Mutational analysis of a minibinder against a microsporidian bis(5'-adenosyl)-triphosphatase

Target sequence: MKFGHIDIPEGHVVVKTANSFVFVNIRPFLRYHLLISPIRITKTLRDMTEAETADLFNTGKVCMKALEFYAKDFTMTLQDGEAAGQTVPHVHIHLIPRLPNDLKVNNDIYRKGALECNYDDDDRVRLNRSFEEMSKEASYLREKFLPYFQQDQFK

Starting 71-residue binder: GRRDMIRRLNQLDDQLMWMEYELQALGDEPSEERRAAEERYEAVKREFFALLEEAEAEFGEAAFRRFRARQ

Predicted complex (target, then binder):
Amino acid sequence: MKFGHIDIPEGHVVVKTANSFVFVNIRPFLRYHLLISPIRITKTLRDMTEAETADLFNTGKVCMKALEFYAKDFTMTLQDGEAAGQTVPHVHIHLIPRLPNDLKVNNDIYRKGALECNYDDDDRVRLNRSFEEMSKEASYLREKFLPYFQQDQFK
Amino acid sequence: GRRDMIRRLNQLDDQLMWMEYELQALGDEPSEERRAAEERYEAVKREFFALLEEAEAEFGEAAFRRFRARQ
């Protein structure tokens, strides 16, 4: 799968729908921070078809259901364009499971550039995860997601 | 100001993160694609450190110390 010009290894992909794919994050903001992109490389949401847009957001909704074993609440954000903080020119949703008191300052996740930065709110440096760790998470989530994506939710 | 410099450094650092991911996904086999990716990565890395040096000179090193972890 391509994310912009970047080849995403198959081992990092959790699920692929008709028009979207879900992959694990090399630098997650919180546990199970997923990225969801249209399969077609589109830079802005405005350039997506109705079918692609519906599939993208429905995929996010089904991911939320599949992640309920871990969290009941989610932050879902999309930064459309460079001024909004988009670094890779490809539409993508940040899907982030939320737990009570998971951040010292709840709104820090919404700061411009916060989701694309490598530093957390505790002044600790966030580091890239190994490809092995990413592959293990993707494999685990693929198993958890299987029942939710085998249903006829995308017909 | 200082917040602007931090924001710009964060954006470049995020670009470098995706470029590092790209290089790792390409593997170690020589190719024109890998060479071009390395060249782009080094260019953005130079930009990042040039901006970091400018920011430290203008606003002091303490506020920017965490960006030095990249070295």
């Amino acid at each position: 799968m391509k994310f912009g010009h970047i080849d995403i290894p198959e081992g990092h992909v959790v699920v692929k729908t008709a028009n979207s794919f879900v992959f694990v994050n090399i630098r997650p903001f919180l546990r199970y921070h997923l990225l969801i992109s249209p399969i077609r490389i589109t830079k802005t949401l405005r350039d997506m078809t109705e079918a692609e847009t519906a599939d993208l957001f429905n995929t996010g909704k089904v991911c939320m259901k599949a992640l309920e074993f871990y969290a009941k609440d989610f932050t879902m954000t999309l930064q459309d364009g460079e001024a909004a903080g988009q670094t890779v020119p490809h539409v993508h949703i940040h899907l982030i499971p939320r737990l009570p008191n998971d951040l010292k300052v709840n709104n820090d996740i919404y700061r411009k550039g916060a989701l694309e930065c490598n530093y957390d709110d505790d002044d600790r440096v966030r580091l890239n995860r190994s490809f092995e760790e990413m592959s293990k998470e993707a494999s685990y989530l693929r198993e958890k997601f299987l029942p939710y994506f085998q249903q006829d939710q995308f017909k | 100001g200082r917040r602007d410099m931090i924001r710009r450094l964060n954006q470049l650092d995020d670009q470098l993160m995706w470029m590092e991911y790209e290089l790792q996904a390409l593997g170690d086999e020589p190719s024109e694609e890998r060479r071009a990716a390395e060249e782009r990565y080094e260019a953005v890395k130079r930009e990042f450190f040039a901006l970091l040096e400018e920011a430290e000179a203008e606003f002091g090193e303490a506020a920017f110390r965490r960006f030095r972890a990249r070295q």

The site on the bis(5'-adenosyl)-triphosphatase combined a nonpolar surface, including Phe3, Ile6, Ile26 and Phe131, with polar loops bearing Arg27, Thr87 and Asn128. The binder approached it mainly through its first helix. All structures and binding effects described here were computed, not measured.

(1) The first candidate carried p.Gln15Asp/p.Glu33Leu. Gln15 had grazed target Thr87, and Glu33 lay near the like-charged target Asp7. Relative to the starting design, predicted binding deteriorated sharply. Asp15 still grazed Thr87, Leu33 made no stable contact, and packing grew elsewhere, leaving the decline unexplained.

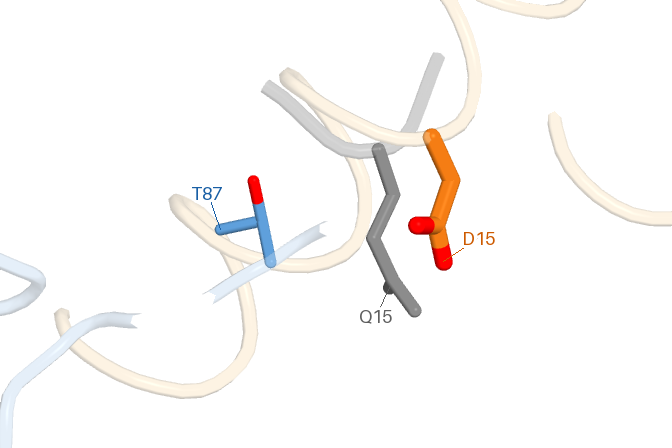
Mutation p.Gln15Asp beside target Thr87, with the old side chain gray, the new one orange and target residues blue. Throughout, dashed lines are the polar contacts of just the one model drawn; the description keeps to bonds found in a majority of the models.

(2) In p.Asp14Glu/p.Gln24Glu, Asp14 had hydrogen-bonded to target Thr87 and packed against it and Glu116, while Gln24 rested on target Phe131. With these mutations, binding was expected to stay about the same, and neither was retained. Glu14 kept only the Thr87 packing and Glu24 still met Phe131, suggesting that the hydrogen bond was dispensable.

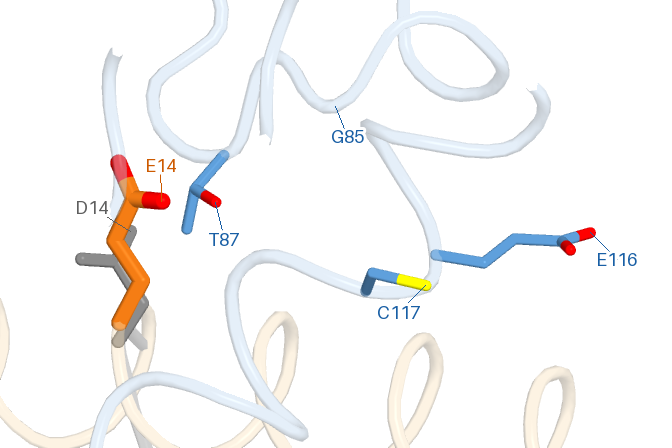
Mutation p.Asp14Glu with target Gly85, Thr87, Glu116 and Cys117.

(3) Candidate p.Asp13Asn/p.Glu22Arg altered Asp13, salt-bridged to target Arg27, and Glu22, which hydrogen-bonded to target His5 and touched Ile6. Modelled affinity fell far below the running best. No reliable binding position emerged, so either acid may have mattered.

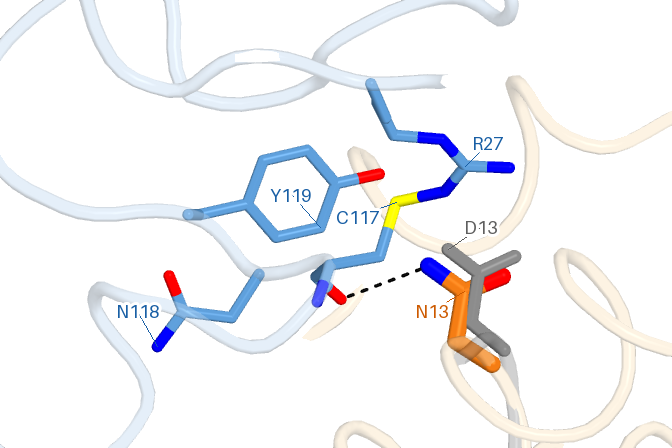
Mutation p.Asp13Asn with target Arg27, Cys117, Asn118 and Tyr119.

(4) Before p.Arg66Met/p.Ala69His, Arg66 lay against target Tyr119 and Ala69 had no lasting partner. Predicted binding improved, making this the running best. Met66 stayed on Tyr119 and His69 reached target Val125 and Leu127, plausibly covering nonpolar surface beyond alanine's reach.

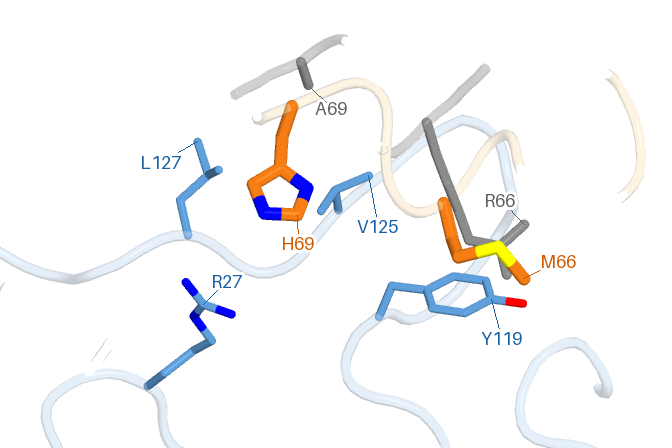
Mutations p.Arg66Met/p.Ala69His with target Arg27, Tyr119, Val125 and Leu127.

(5) Candidate p.Gln11Phe/p.Asp14Glu replaced Gln11, which skimmed target Glu82 and Thr87, and Asp14, hydrogen-bonded to Thr87. Binding was expected to strengthen, and both mutations were carried forward. Phe11 spread across target Glu82, Gly85, Gln86 and Thr87, and Glu14 preserved the hydrogen bond, although Met66 left target Tyr119. The broad aromatic contact was a likely, though unisolated, cause.

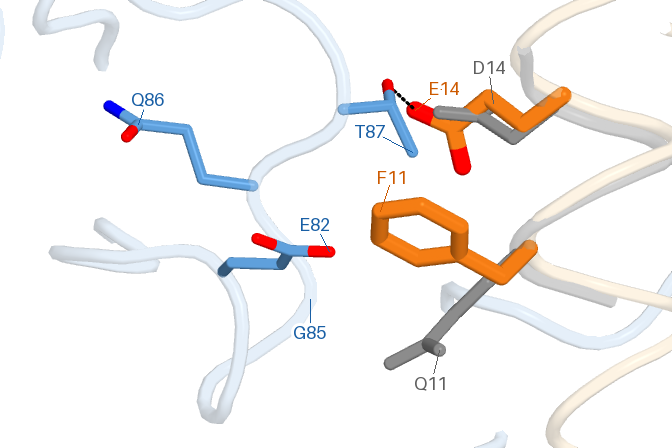
Mutations p.Gln11Phe/p.Asp14Glu with target Glu82, Gly85, Gln86 and Thr87.

(6) In p.Asn10Asp/p.Ala63Pro, neither original residue held a stable contact in the running best. Computed affinity decreased. Asp10 only brushed target Arg111, Pro63 found no partner, and binder Ala25 lost target Pro9. Proline may have constrained the loop, but the contacts gave no clear cause.

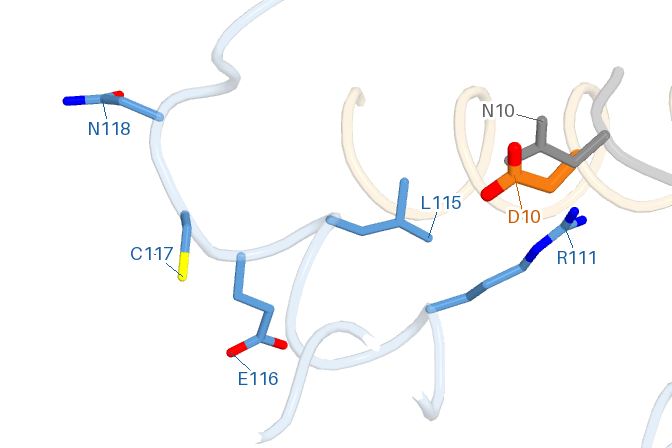
Mutation p.Asn10Asp with target Arg111, Glu116 and Cys117.

(7) Candidate p.Arg3Gln/p.Glu20Ser changed Arg3, then without a regular partner, and Glu20, hydrogen-bonded to target Asn128. Predicted binding deteriorated. Gln3 remained unengaged, while Ser20 bonded to Asn128 and touched target Ile26 in a different binding pose, so keeping that bond was apparently insufficient.

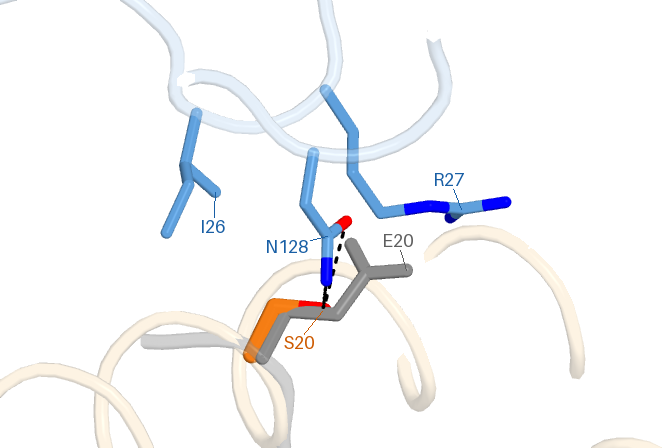
Mutation p.Glu20Ser with target Ile26, Arg27 and Asn128, the old binder superimposed on the new pose.

(8) Before p.Arg7Ser/p.Glu33Gln, Arg7 had no persistent contact and Glu33 sat near target Asp7. Binding was expected to remain about level, and the running best stood. Ser7 grazed target Lys112 and Gln33 grazed Asp7, suggesting that the like-charge pairing had cost little.

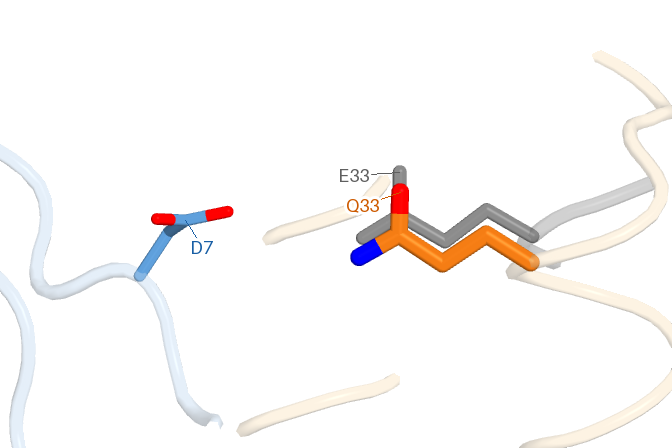
Mutation p.Glu33Gln beside target Asp7.

(9) In p.Asn10His/p.Trp18Ile, Asn10 had been unengaged, whereas Trp18 packed against target Phe3, Ile6, Leu35 and Val88. Modelled affinity dropped steeply, and the binder could not be placed confidently. Isoleucine was probably too small to fill the indole's hydrophobic site, although His10 may have contributed.

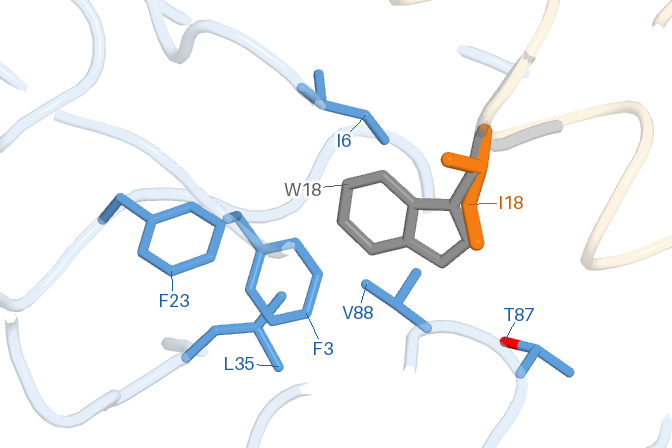
Mutation p.Trp18Ile superimposed on the earlier pose, with target Phe3, Ile6, Leu35 and Val88.

(10) Candidate p.Arg40Glu/p.Arg70Ala replaced Arg40, which skimmed target His5, and Arg70, near the like-charged target Arg27. Predicted binding deteriorated greatly. Glu40 had no stable contact and Ala70 merely brushed target Arg27 and Arg126. The pose shifted, separating Phe11 from target Glu82 and Gly85, and Gln15 from Thr87. The arginines may have helped position the binder indirectly.

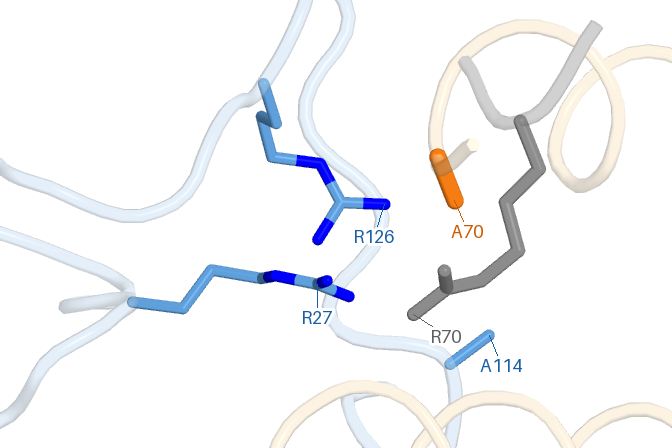
Mutation p.Arg70Ala with target Arg27, Ala114 and Arg126, the old binder superimposed on the new pose.

(11) Before p.Met17Ala/p.Gln24Arg, Met17 lay against target Ile26 and Arg27, and Gln24 against Phe131. Binding was predicted to strengthen, giving a new running best. Ala17 touched Arg27 and formed a backbone hydrogen bond with target Asn128, while Arg24 stayed on Phe131. Glu14 gained a salt bridge to Arg27, Trp18 reached target Ile26 and Asn10 met Cys117, though Glu14, Glu20 and Glu22 lost hydrogen bonds. The smaller side chain perhaps let the helix settle closer.

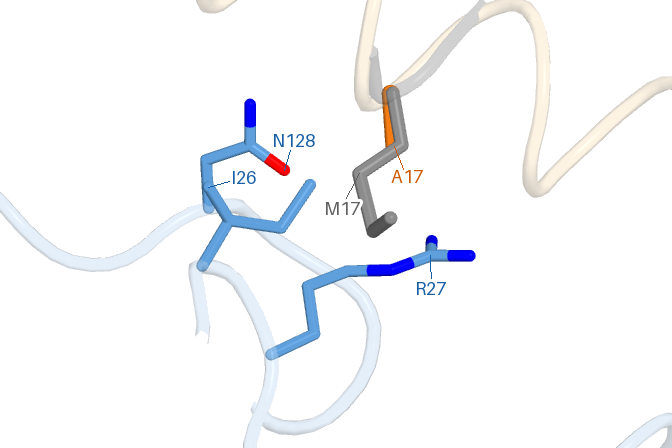
Mutation p.Met17Ala with target Ile26, Arg27 and Asn128.

(12) Candidate p.Glu33Ala/p.Arg65His altered Glu33, near target Asp7, and Arg65, salt-bridged to target Asp121. Computed affinity roughly matched the running best, which was kept. Ala33 had no stable contact and His65 packed against Asp121. Either both charges mattered little or their removal had offsetting effects.

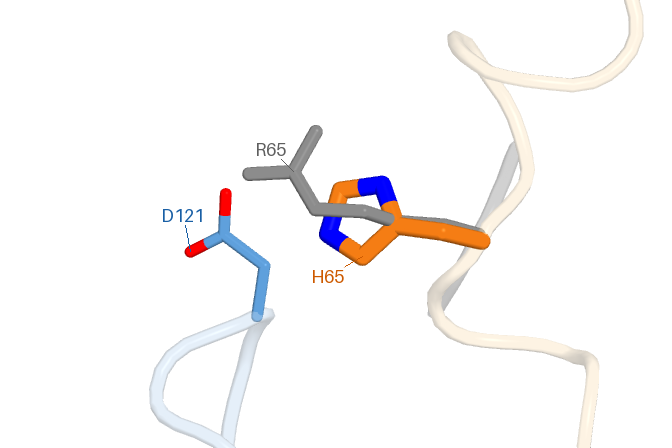
Mutation p.Arg65His beside target Asp121.

(13) In p.Asp13Asn/p.Ala17Ser, Asp13 had salt-bridged to target Arg27, while Ala17 touched Arg27 and bonded through backbone to target Asn128. Predicted binding deteriorated. Asn13 scarcely reached Arg27, and Ser17 kept only the backbone bond. Weakened engagement of Arg27 offered a plausible explanation.

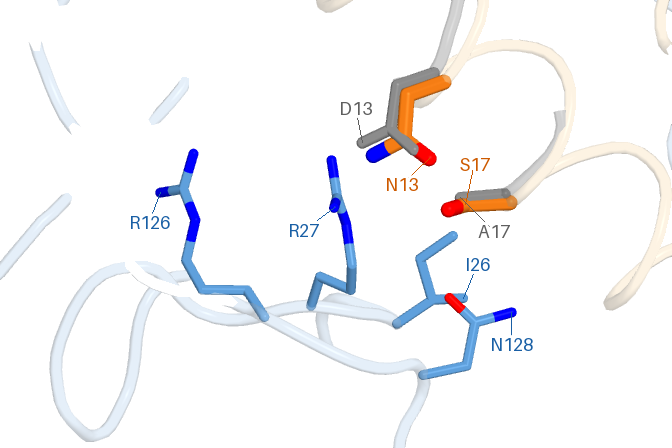
Mutations p.Asp13Asn/p.Ala17Ser with target Ile26, Arg27, Arg126 and Asn128.

(14) Candidate p.Glu20Gln/p.Tyr21Gly replaced Glu20, now just brushing target Asn128, and Tyr21, which hydrogen-bonded to target His12 and packed among Ile6, Ile8, Pro9, Ile26, Phe131 and Met134. Binding was expected to weaken drastically, and no dependable pose was found. Glycine probably both emptied this site and destabilized the helix, though its effect was not isolated.

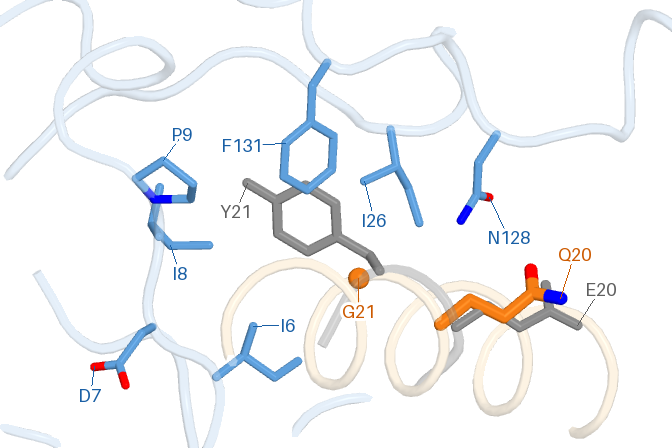
Mutations p.Glu20Gln/p.Tyr21Gly superimposed on the earlier pose, with target Ile6, Ile8, Pro9, Ile26, Asn128 and Phe131.

(15) Before p.Glu20Asp/p.Glu22Gln, Glu20 grazed target Asn128 and Glu22 rested on target Ile6. Modelled affinity decreased. Asp20 still grazed Asn128, while Gln22 kept Ile6 and added hydrogen bonds to target Asp7 and the backbone of His5 and Asp7. These gains did not explain the decline; aspartate's lower helix propensity might.

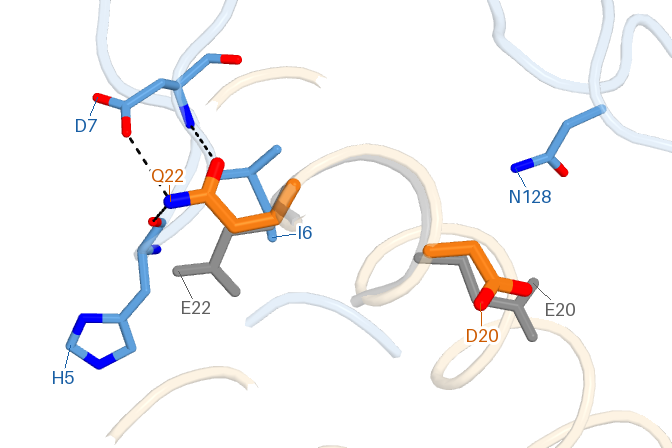
Mutations p.Glu20Asp/p.Glu22Gln with target His5, Ile6, Asp7 and Asn128.

(16) In p.Glu14Leu/p.Met66Asp, Glu14 had salt-bridged to target Arg27 and touched Thr87, while Met66 packed against target Arg126 with a backbone hydrogen bond. Predicted binding deteriorated. Leu14 met target Thr87 and Glu116, and Asp66 only skimmed Arg124. Binder Asn10 and Phe67 picked up Arg126, apparently without compensating for the lost salt bridge and Met66 contacts.

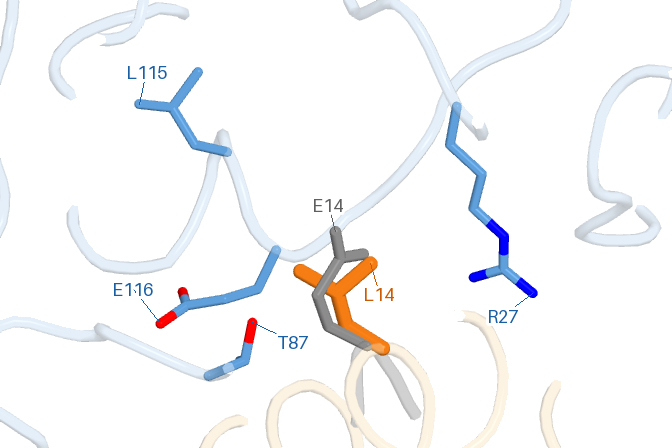
Mutation p.Glu14Leu with target Arg27, Thr87, Leu115 and Glu116.

(17) Candidate p.Arg3Gln/p.Ala17Ser changed Arg3, now against the like-charged target Lys112, and Ala17, beside target Arg27 and Asn128. Binding was expected to weaken. Gln3 lost its contact, while Ser17 hydrogen-bonded to Arg27 and Asn128. Burying a hydroxyl may have cost more than those bonds returned, but each mutation had also appeared in an earlier weaker candidate, so either could have been responsible.

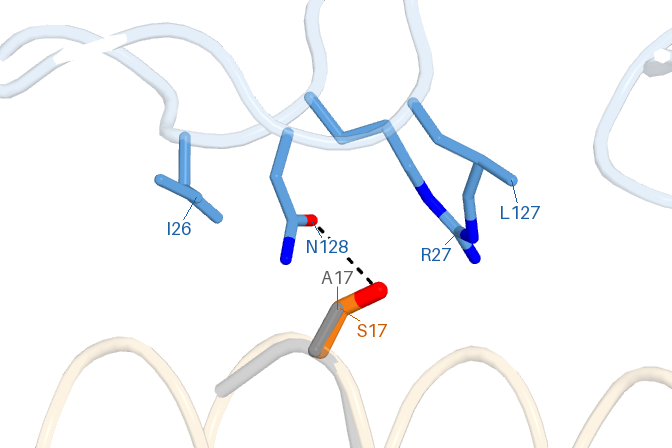
Mutation p.Ala17Ser with target Ile26, Arg27, Leu127 and Asn128.

The overall best was candidate 11, carrying p.Gln11Phe/p.Asp14Glu/p.Met17Ala/p.Gln24Arg/p.Arg66Met/p.Ala69His. Its interface was modelled confidently, and its predicted binding far exceeded that of the starting design.

Final binder sequence: GRRDMIRRLNFLDEQLAWMEYELRALGDEPSEERRAAEERYEAVKREFFALLEEAEAEFGEAAFRMFRHRQ

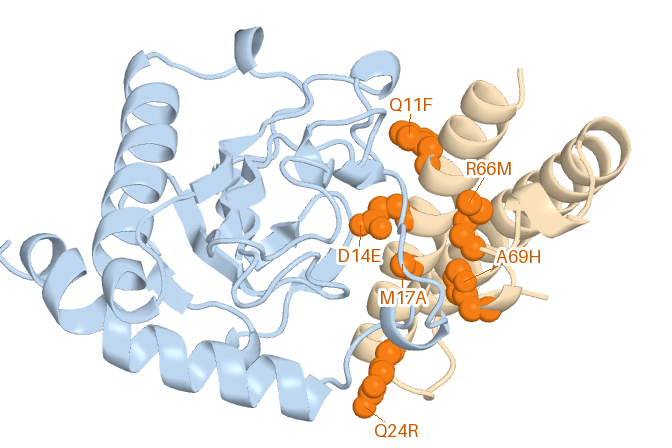
The final complex, with the target pale blue, the binder pale orange and side chains differing from the start as orange spheres.

Although mutations were always tested in pairs, the predictions favored a consistent arrangement. Large aromatics, binder Trp18 and Tyr21, occupied the target's nonpolar surface, and Phe11 covered its Gly85–Thr87 loop. Acids at binder positions 13 and 14 paired with target Arg27, beside a small nonpolar residue at 17. Arg24 rested on target Phe131, while Met66 and His69 extended the interface around target Arg126. Binder positions 7, 33 and 65 appeared more permissive.

The predictions discouraged shrinking Trp18 or Tyr21, neutralizing the acids facing Arg27, and placing serine at 17. Candidates replacing binder Arg3, Asn10, Gln15, Glu20, Glu22, Arg40 or Arg70 also fared worse, for less certain reasons. Neither adding hydrogen bonds nor removing like-charge neighbors reliably improved predicted binding.